The target was the protein component of ribonuclease P.

Target sequence: MALPRCHRLRQRDRFPALYRGGRKLSTPSLLLRWLPQAEIESVNESRFAIVISLKVHKRAVRRNRLRRRLQAALLRLRDRLRPGFDGLLTVKPGLDLDTSTSQFLQELEDLLTRAEIIHGRQ

Starting minibinder sequence: SEEEENAAIDRAFAKMKEAAEQGGSPEGRKAFEEQVKEAMKEFPENADIFEEIYAVFENEVEEAEDDD

A model of the two together, with the target as the first chain:
Amino acid sequence: MALPRCHRLRQRDRFPALYRGGRKLSTPSLLLRWLPQAEIESVNESRFAIVISLKVHKRAVRRNRLRRRLQAALLRLRDRLRPGFDGLLTVKPGLDLDTSTSQFLQELEDLLTRAEIIHGRQ
Amino acid sequence: SEEEENAAIDRAFAKMKEAAEQGGSPEGRKAFEEQVKEAMKEFPENADIFEEIYAVFENEVEEAEDDD
Repeated sequence: MALPRCHRLRQRDRFPALYRGGRKLSTPSLLLRWLPQAEIESVNESRFAIVISLKVHKRAVRRNRLRRRLQAALLRLRDRLRPGFDGLLTVKPGLDLDTSTSQFLQELEDLLTRAEIIHGRQ
Repeated sequence: SEEEENAAIDRAFAKMKEAAEQGGSPEGRKAFEEQVKEAMKEFPENADIFEEIYAVFENEVEEAEDDD
């Protein structure tokens, strides 16, 4: 259920750029900050990092459960991902803590379609 | 100003990097936390950005444990 390495945003030097000037879109449970990738020599798969604060839930095991559900939802969209983007997904405080993978999938599909990071449905 | 806010963002991530280079010492963590608190007071209209930066630091610790 974890994201493959090609879809993990691990470059910590990208995070300041995402916060300084990343484009933003939101749903009731999620906030997406995103930018085109800085690398120009090759096209890489789009990469994501997931951020869940203590304000969402104080217990790490609960935050990790939410993280895995969101990762699973993202993986279900994998074949539709356009390459060449870096994204930061923040889970909002005040979300329904029982948010399922299906609910995350619906919100994530909406976000990524609006950001043009996935191909729209036919 | 936007330039001052961007500089505060950069300083917060620099302190995060310093804390990581110190092996997550209590002193490094405290310095990072103080930088974030000061930024939130200076830029209250964008305090949510600095709350997220704090969460990035916490999630890095949690992700390192999960990678093993």

All structures and outcomes below were computed predictions, and none was confirmed by experiment.

## Step 1

Predicted affinity for the Glu5→Lys + Glu58→Met variant of the binder went up. Neither glutamate had made a lasting contact. Met58, in helix 3, lay against target Leu54, as did binder Tyr54 and Ala55, the latter leaving target Ser53. In helix 1, Lys5 only grazed target Arg20, and Ile9 gained contact with target Pro16. Better cover for the target's nonpolar leucine was a plausible cause, though neither replacement was tried alone. This design became the reference, the basis for further replacements and comparisons.

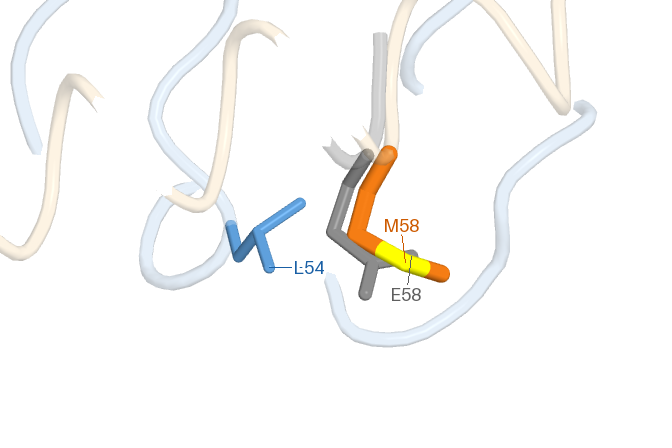
Glu58→Met beside target Leu54, with the old side chain in gray, the new one in orange and the target in blue. Dashes in these pictures mark polar contacts in a single prediction; only those that persist from model to model count as bonds in the text.

## Step 2

The model here was Glu2→Trp + Ala55→Phe + Asn59→Ser + Glu62→Lys, and it appeared to impair predicted binding. Binder Asn59 had hydrogen-bonded to the target's Ile52 backbone and Arg67, which the shorter serine hardly reached. Lys62 lost the salt bridge to target Arg63. Phe55 traded target Leu54 for Ser53, Lys55 and Pro93, and Trp2 found no stable partner. The lost polar contacts may have outweighed the new packing.

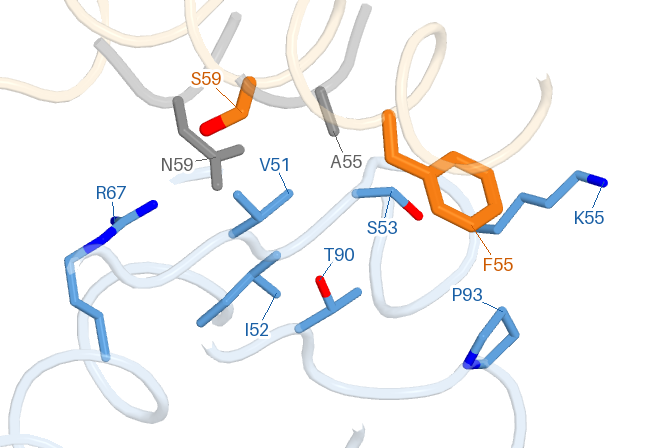
Ala55→Phe and Asn59→Ser near target Ile52, Ser53, Lys55, Arg67 and Pro93.

## Step 3

Phe13→Trp + Ala55→Ile + Met58→Tyr + Asp66→Gln appeared highly detrimental to predicted binding, and the binder could not be placed reliably. In the reference, binder Phe13 rested on target Phe15, Pro16 and Tyr19, while binder Ala55 and Met58 met target Leu54. Enlarging all three may have crowded the interface. Gln66 also removed a charge that had paired with target Arg68.

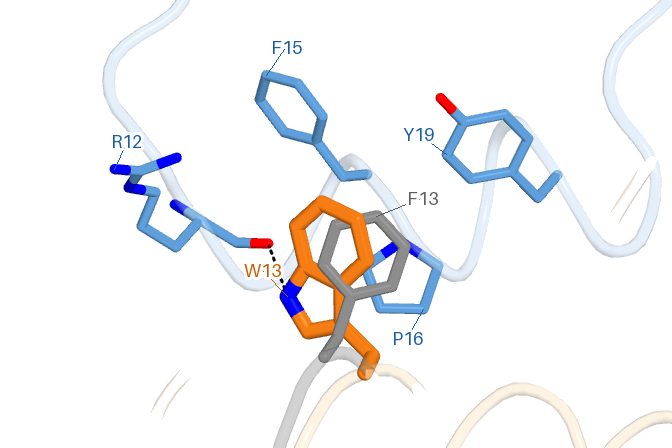
Phe13→Trp with target Arg12, Phe15, Pro16 and Tyr19.

## Step 4

Predicted affinity for the Lys5→Ala + Glu52→Pro variant fell sharply, leaving no dependable model of the complex. Binder Glu52 had hydrogen-bonded to target Tyr19 and Thr90 and formed a salt bridge with target Arg33. A proline side chain can do neither and tends to break helices, making it a likelier cause than the loss of the peripheral Lys5.

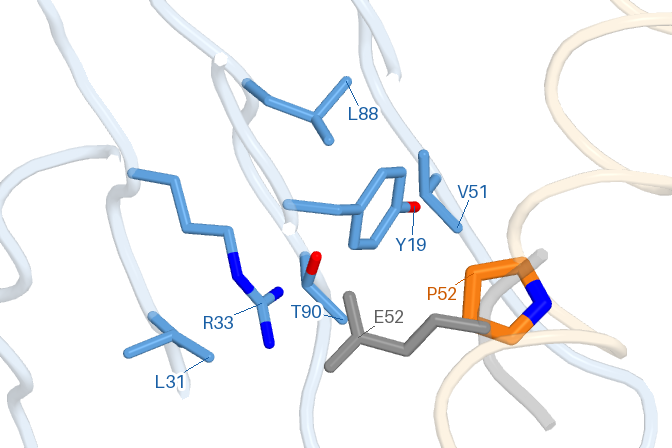
Glu52→Pro facing target Tyr19, Arg33 and Thr90.

## Step 5

This step modeled Ile9→Glu + Glu51→Trp + Asn59→Gln + Asp66→Trp, which appeared to weaken predicted binding severely. The binder's position became uncertain, so only the old contacts offered clues. Glu9 put a charge where isoleucine had covered target Pro16, Tyr19 and Arg20, and the tryptophans removed the acidic partners of target Lys55 and Arg68. The effect of Gln59 could not be separated from these.

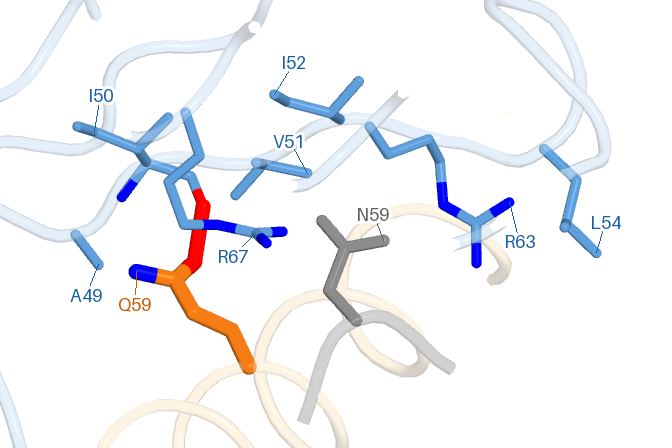
Asn59→Gln near target Ile50, Val51, Ile52 and Arg67.

## Step 6

Asn6→Val + Glu52→Tyr + Met58→His + Glu60→Asp appeared very harmful to modeled binding, and no trustworthy complex emerged. All four binder positions had touched the target, at Arg20, the Tyr19 site, Leu54 and Arg12 respectively. Tyr52 was a reasonable suspect, since a bulky neutral ring cannot replace a salt bridge to target Arg33.

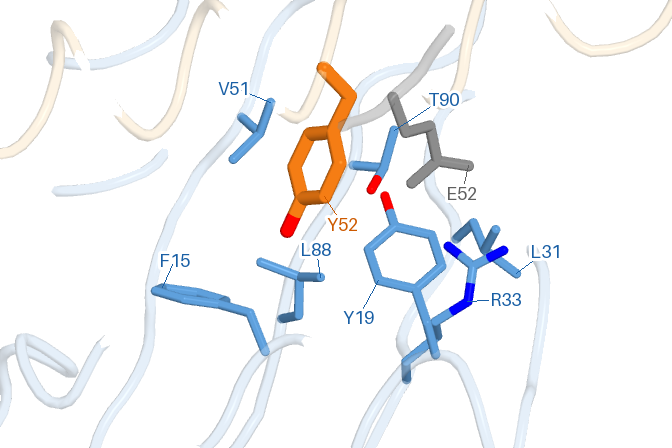
Glu52→Tyr among target Phe15, Tyr19, Arg33 and Thr90.

## Step 7

Predicted affinity for the Phe13→Asp + Ile49→Tyr + Ala55→Leu + Glu63→Gln variant dropped steeply, with no reliable docking. Binder Phe13 and Ile49 had both leaned on target Tyr19. Aspartate at position 13 offered that aromatic patch a small charged group, which is costly to bury. The larger residues at binder positions 49 and 55 may have added strain.

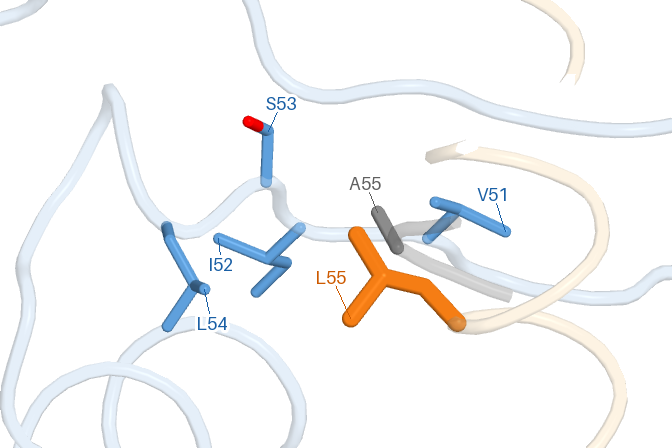
Ala55→Leu alongside target Val51, Ile52, Ser53 and Leu54.

## Step 8

The modeled combination was Glu52→Asp + Asn59→Gln + Glu60→Phe + Asp67→His, and it left predicted binding about the same. Asp52 kept the bonds to target Tyr19, Thr90 and Arg33, suggesting that the carboxylate mattered more than its reach. Gln59 added a hydrogen bond to the target's Ile50 backbone, Phe60 lay against target Arg12 in place of a salt bridge, and His67 stayed free. Binder Ala55 and Met58 lost hold of target Leu54. Gains and losses may have cancelled, and the reference was retained.

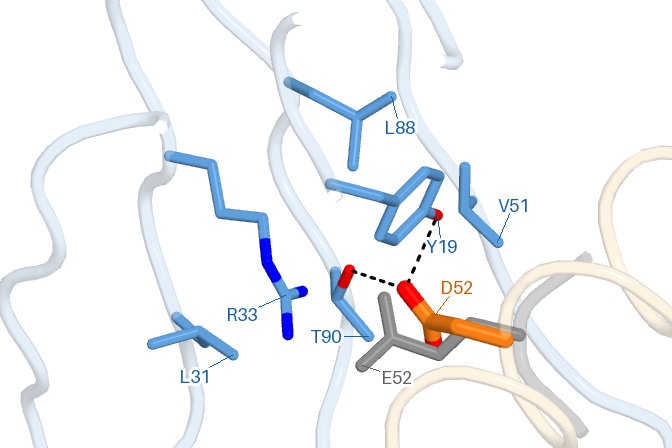
Glu52→Asp with target Tyr19, Leu31, Arg33 and Thr90.

## Step 9

Val56→Leu + Asn59→Gln appeared largely inconsequential for predicted binding. Leu56 covered target Phe15 and Val51 as valine had, so the site seemed to accept a slightly larger aliphatic group. Gln59 again bonded to the target's Ile50 backbone as well as to its Ile52 backbone and Arg67, without evident benefit. Neither replacement was kept.

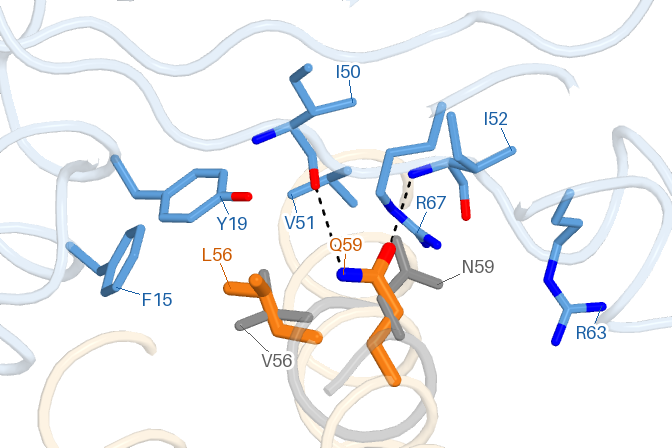
Val56→Leu and Asn59→Gln near target Phe15, Ile50, Val51, Ile52 and Arg67.

## Step 10

Predicted affinity for the Glu52→Thr + Glu62→Gln variant went far down, and the bound arrangement was unresolved. Both replacements removed an acid that had paired with a target arginine, Arg33 and Arg63 respectively. Unlike the aspartate tolerated at binder position 52, threonine is neutral and probably could not sustain the network with target Tyr19, Arg33 and Thr90.

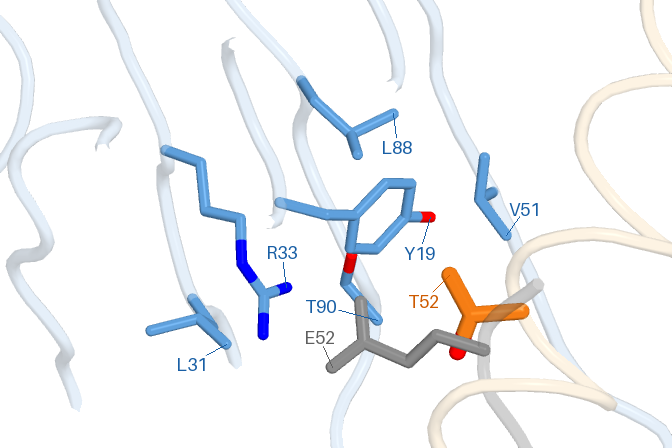
Glu52→Thr opposite target Tyr19, Arg33 and Thr90.

## Step 11

Modeled next was Asn6→Tyr + Ile9→Leu, which appeared to impair predicted binding greatly. Tyr6 stayed against target Arg20 and added a hydrogen bond to its backbone, whereas Leu9 kept target Pro16 and Tyr19 but lost Arg20. Helix 3 also suffered: Glu52 lost its hydrogen bond to target Thr90, Ile53 left target Tyr19, and Tyr54 left target Leu54. The new shapes in helix 1 may have shifted how the whole binder sat.

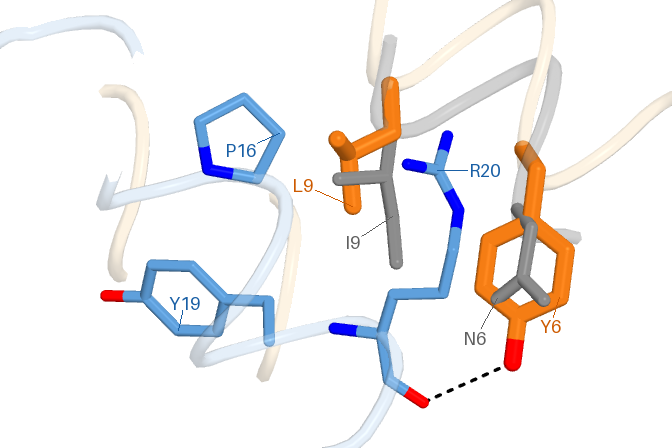
Asn6→Tyr and Ile9→Leu beside target Pro16, Tyr19 and Arg20.

## Step 12

Ile9→Arg + Glu52→Tyr + Val56→Ile + Asn59→Trp appeared strongly detrimental to computed binding and gave no credible placement. Arg9 brought positive charge to a position next to target Arg20, Tyr52 removed the partner of target Arg33, and Trp59 replaced an amide that had bonded to the target backbone. Any of these could have mattered more than the conservative change at binder position 56.

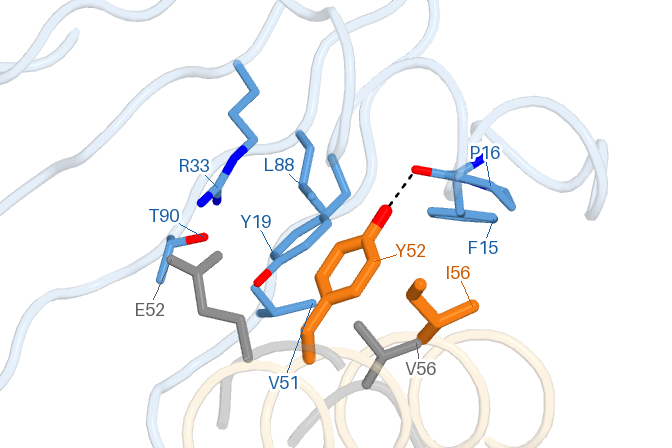
Glu52→Tyr and Val56→Ile with target Phe15, Tyr19, Arg33, Val51 and Thr90.

## Step 13

Predicted affinity for the Ile53→Phe + Asp66→Asn variant fell heavily, and its contacts could not be assigned with confidence. Binder Ile53 had sat against target Tyr19, where a rigid phenyl ring may not have fitted. Asn66 also gave up the charge that had paired with target Arg68, so crowding was not the only possible cause.

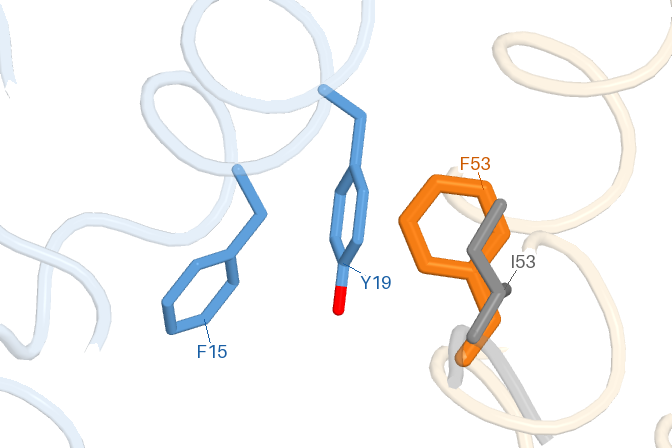
Ile53→Phe next to target Phe15 and Tyr19.

## Step 14

The model here was Gly24→Phe + Lys37→Glu + Ala55→Ser + Asn59→Gln, and it appeared to enhance predicted binding. Where alanine had simply touched target Leu54, Ser55 hydrogen-bonded to its backbone while adding little bulk. Gln59 bonded to the backbone of target Ile50 instead of Ile52 and kept the bond to target Arg67.

Gln59 had brought no gain in steps 8 and 9, which hinted at a role for Ser55. However, Phe24 in a binder loop and Glu37 in helix 2 could have acted indirectly despite making no lasting target contact. All four were carried into the new reference.

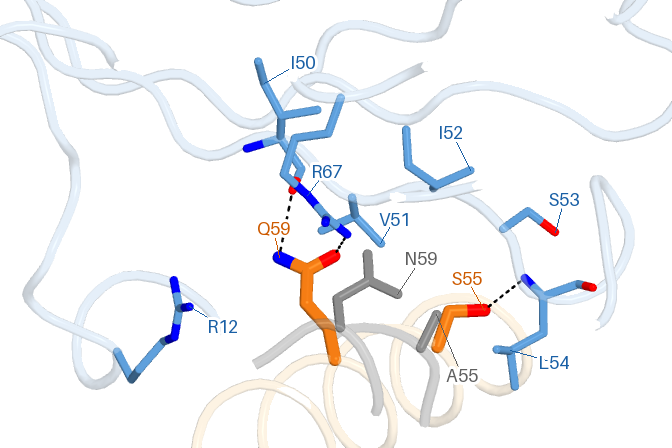
Ala55→Ser and Asn59→Gln along target Ile50, Ile52, Ser53, Leu54 and Arg67.

## Step 15

Glu60→Phe + Asp66→Ala appeared to make little difference to predicted binding. Phe60 exchanged the salt bridge with target Arg12 for packing across target Arg12 and Phe15. That may have offset the hydrogen bonds lost from binder Glu52 to target Thr90 and from binder Gln59 to target Arg67. Position 66 had no stable partner in either this variant or the reference, which stayed unchanged.

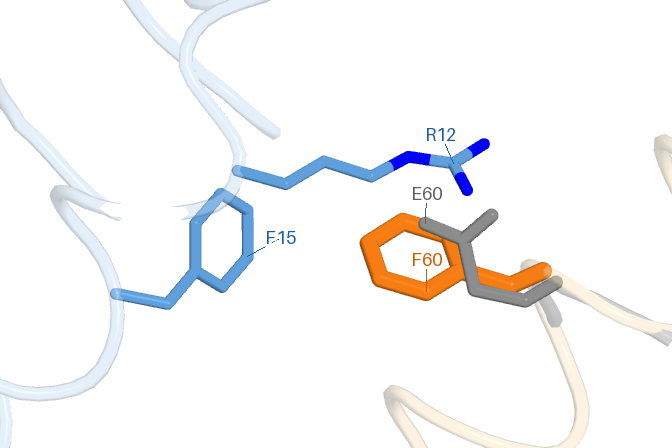
Glu60→Phe beside target Arg12 and Phe15.

## Step 16

Predicted affinity for the Asp10→Trp + Ser55→Tyr variant went down sharply. Trp10 touched target Pro16 but gave up the salt bridge to target Arg20. Tyr55 rested on target Ser53 and Leu54 without serine's backbone hydrogen bond. Aromatic bulk was apparently a poor substitute for one or both polar contacts.

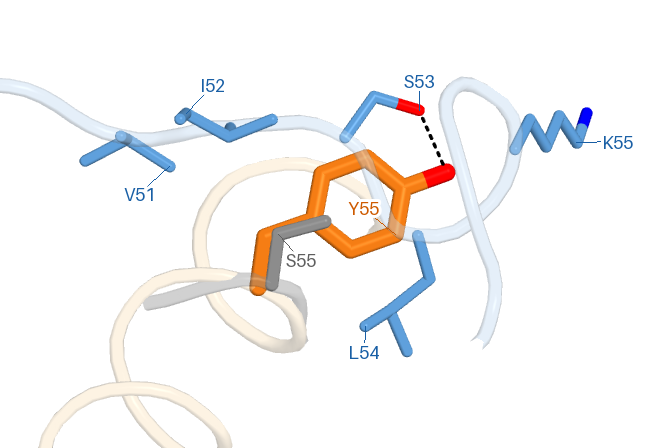
Ser55→Tyr near target Ser53, Leu54 and Lys55.

## Step 17

This step modeled Glu2→Asp + Lys5→Thr + Asp10→Asn + Ser55→Glu, which appeared to reduce predicted binding greatly. Binder positions 2 and 5 lost their faint contact with target Arg20, and Asn10 held it by a hydrogen bond instead of a salt bridge. Glu55 still bonded to the target's Leu54 backbone, but binder Glu52 left target Thr90 and binder Glu62 left target Ala60. A looser grip on the arginine or the longer side chain at 55 could have been responsible.

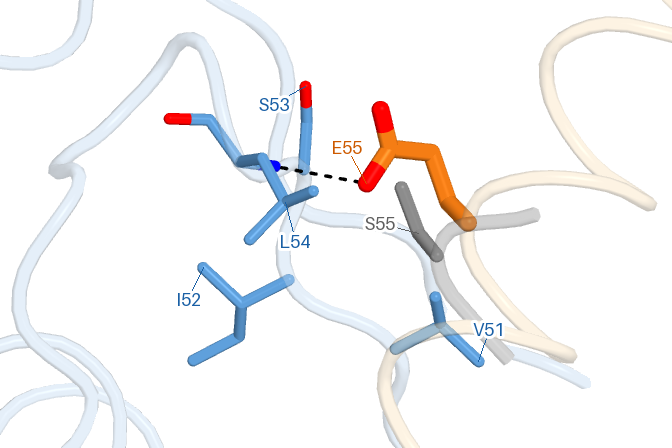
Ser55→Glu with target Val51, Ile52, Ser53 and Leu54.

## Step 18

Phe43→Leu + Val56→Leu appeared roughly neutral for predicted binding. Leu43, in a binder loop, stayed off the interface, and Leu56 again preserved contact with target Phe15 and Val51. Binder Lys5 gained a hydrogen bond to the target's Arg20 backbone, while binder Glu52 lost those to target Tyr19 and Thr90. Its salt bridge survived, suggesting that charge was its more important contribution. The reference was retained.

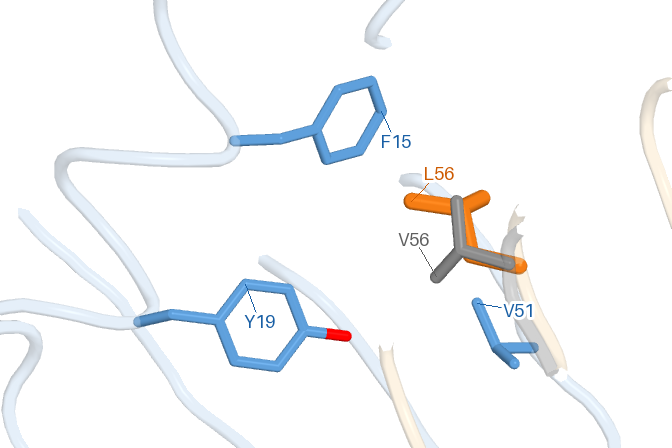
Val56→Leu among target Phe15, Tyr19 and Val51.

## Step 19

Predicted affinity for the Asn6→Glu + Tyr54→Leu + Gln59→Tyr + Glu62→Val variant dropped steeply. Tyr59 still lay against target Arg67 but lost the hydrogen bonds to it and to the target's Ile50 backbone. Val62 abandoned target Ala60 and Arg63, and the binder's new Leu54 only brushed the target's Leu54. Glu6 remained against target Arg20. As in step 2, losing the polar contacts of binder positions 59 and 62 together was a likely cause.

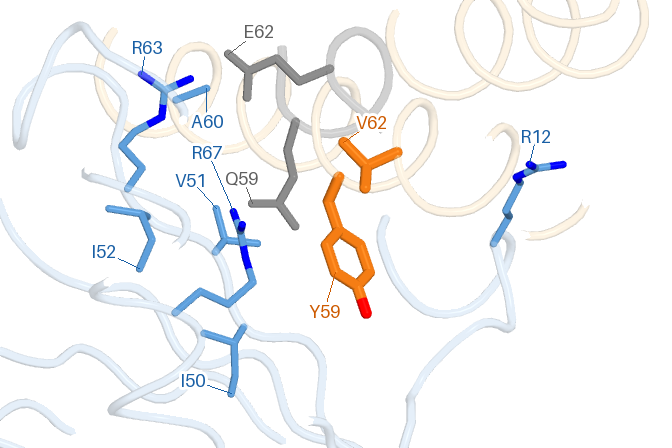
Gln59→Tyr and Glu62→Val near target Ile50, Ala60, Arg63 and Arg67.

## What the predictions favored

The best design came from step 14 and carried Glu5→Lys + Gly24→Phe + Lys37→Glu + Ala55→Ser + Glu58→Met + Asn59→Gln. Its predicted binding was far better than that of the starting design, and its interface was modeled with confidence.

Final sequence: SEEEKNAAIDRAFAKMKEAAEQGFSPEGRKAFEEQVEEAMKEFPENADIFEEIYSVFMQEVEEAEDDD

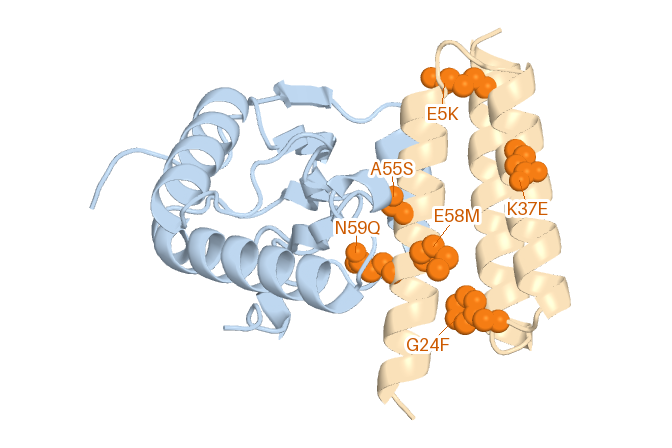
The final complex, with the target in pale blue, the binder in pale orange and side chains that differ from the start as orange spheres.

Because replacements always came in groups, the preferences at single positions were inferred. The predictions favored close nonpolar packing around target Phe15, Tyr19 and Val51, supplied by binder Ile9, Phe13, Ile49, Ile53 and Val56, with leucine tolerated at 56. Around target Leu54, they favored binder Tyr54 and Met58 and a small residue at 55, where serine could bond to the target backbone. Binder position 59 suited an amide, asparagine or glutamine, able to reach both the target's strand backbone and its Arg67.

The basic target surface favored acids at binder positions 10, 51, 52 and 62, facing target Arg20, Lys55, Arg33 and Arg63 respectively. The evidence was strongest at 52, where aspartate was the only tolerated substitute among those tried. Binder position 60 was more permissive, accepting glutamate or phenylalanine against target Arg12.

The binder changes to avoid, judging by the predictions, were loss of the acid at 10, 52 or 62, charge at 9 or 13, larger rings at 13, 49 or 53, anything bulky at 55, and serine or an aromatic residue at 59. Reshaping positions 6 and 9 together was also disfavored, even though it added a hydrogen bond.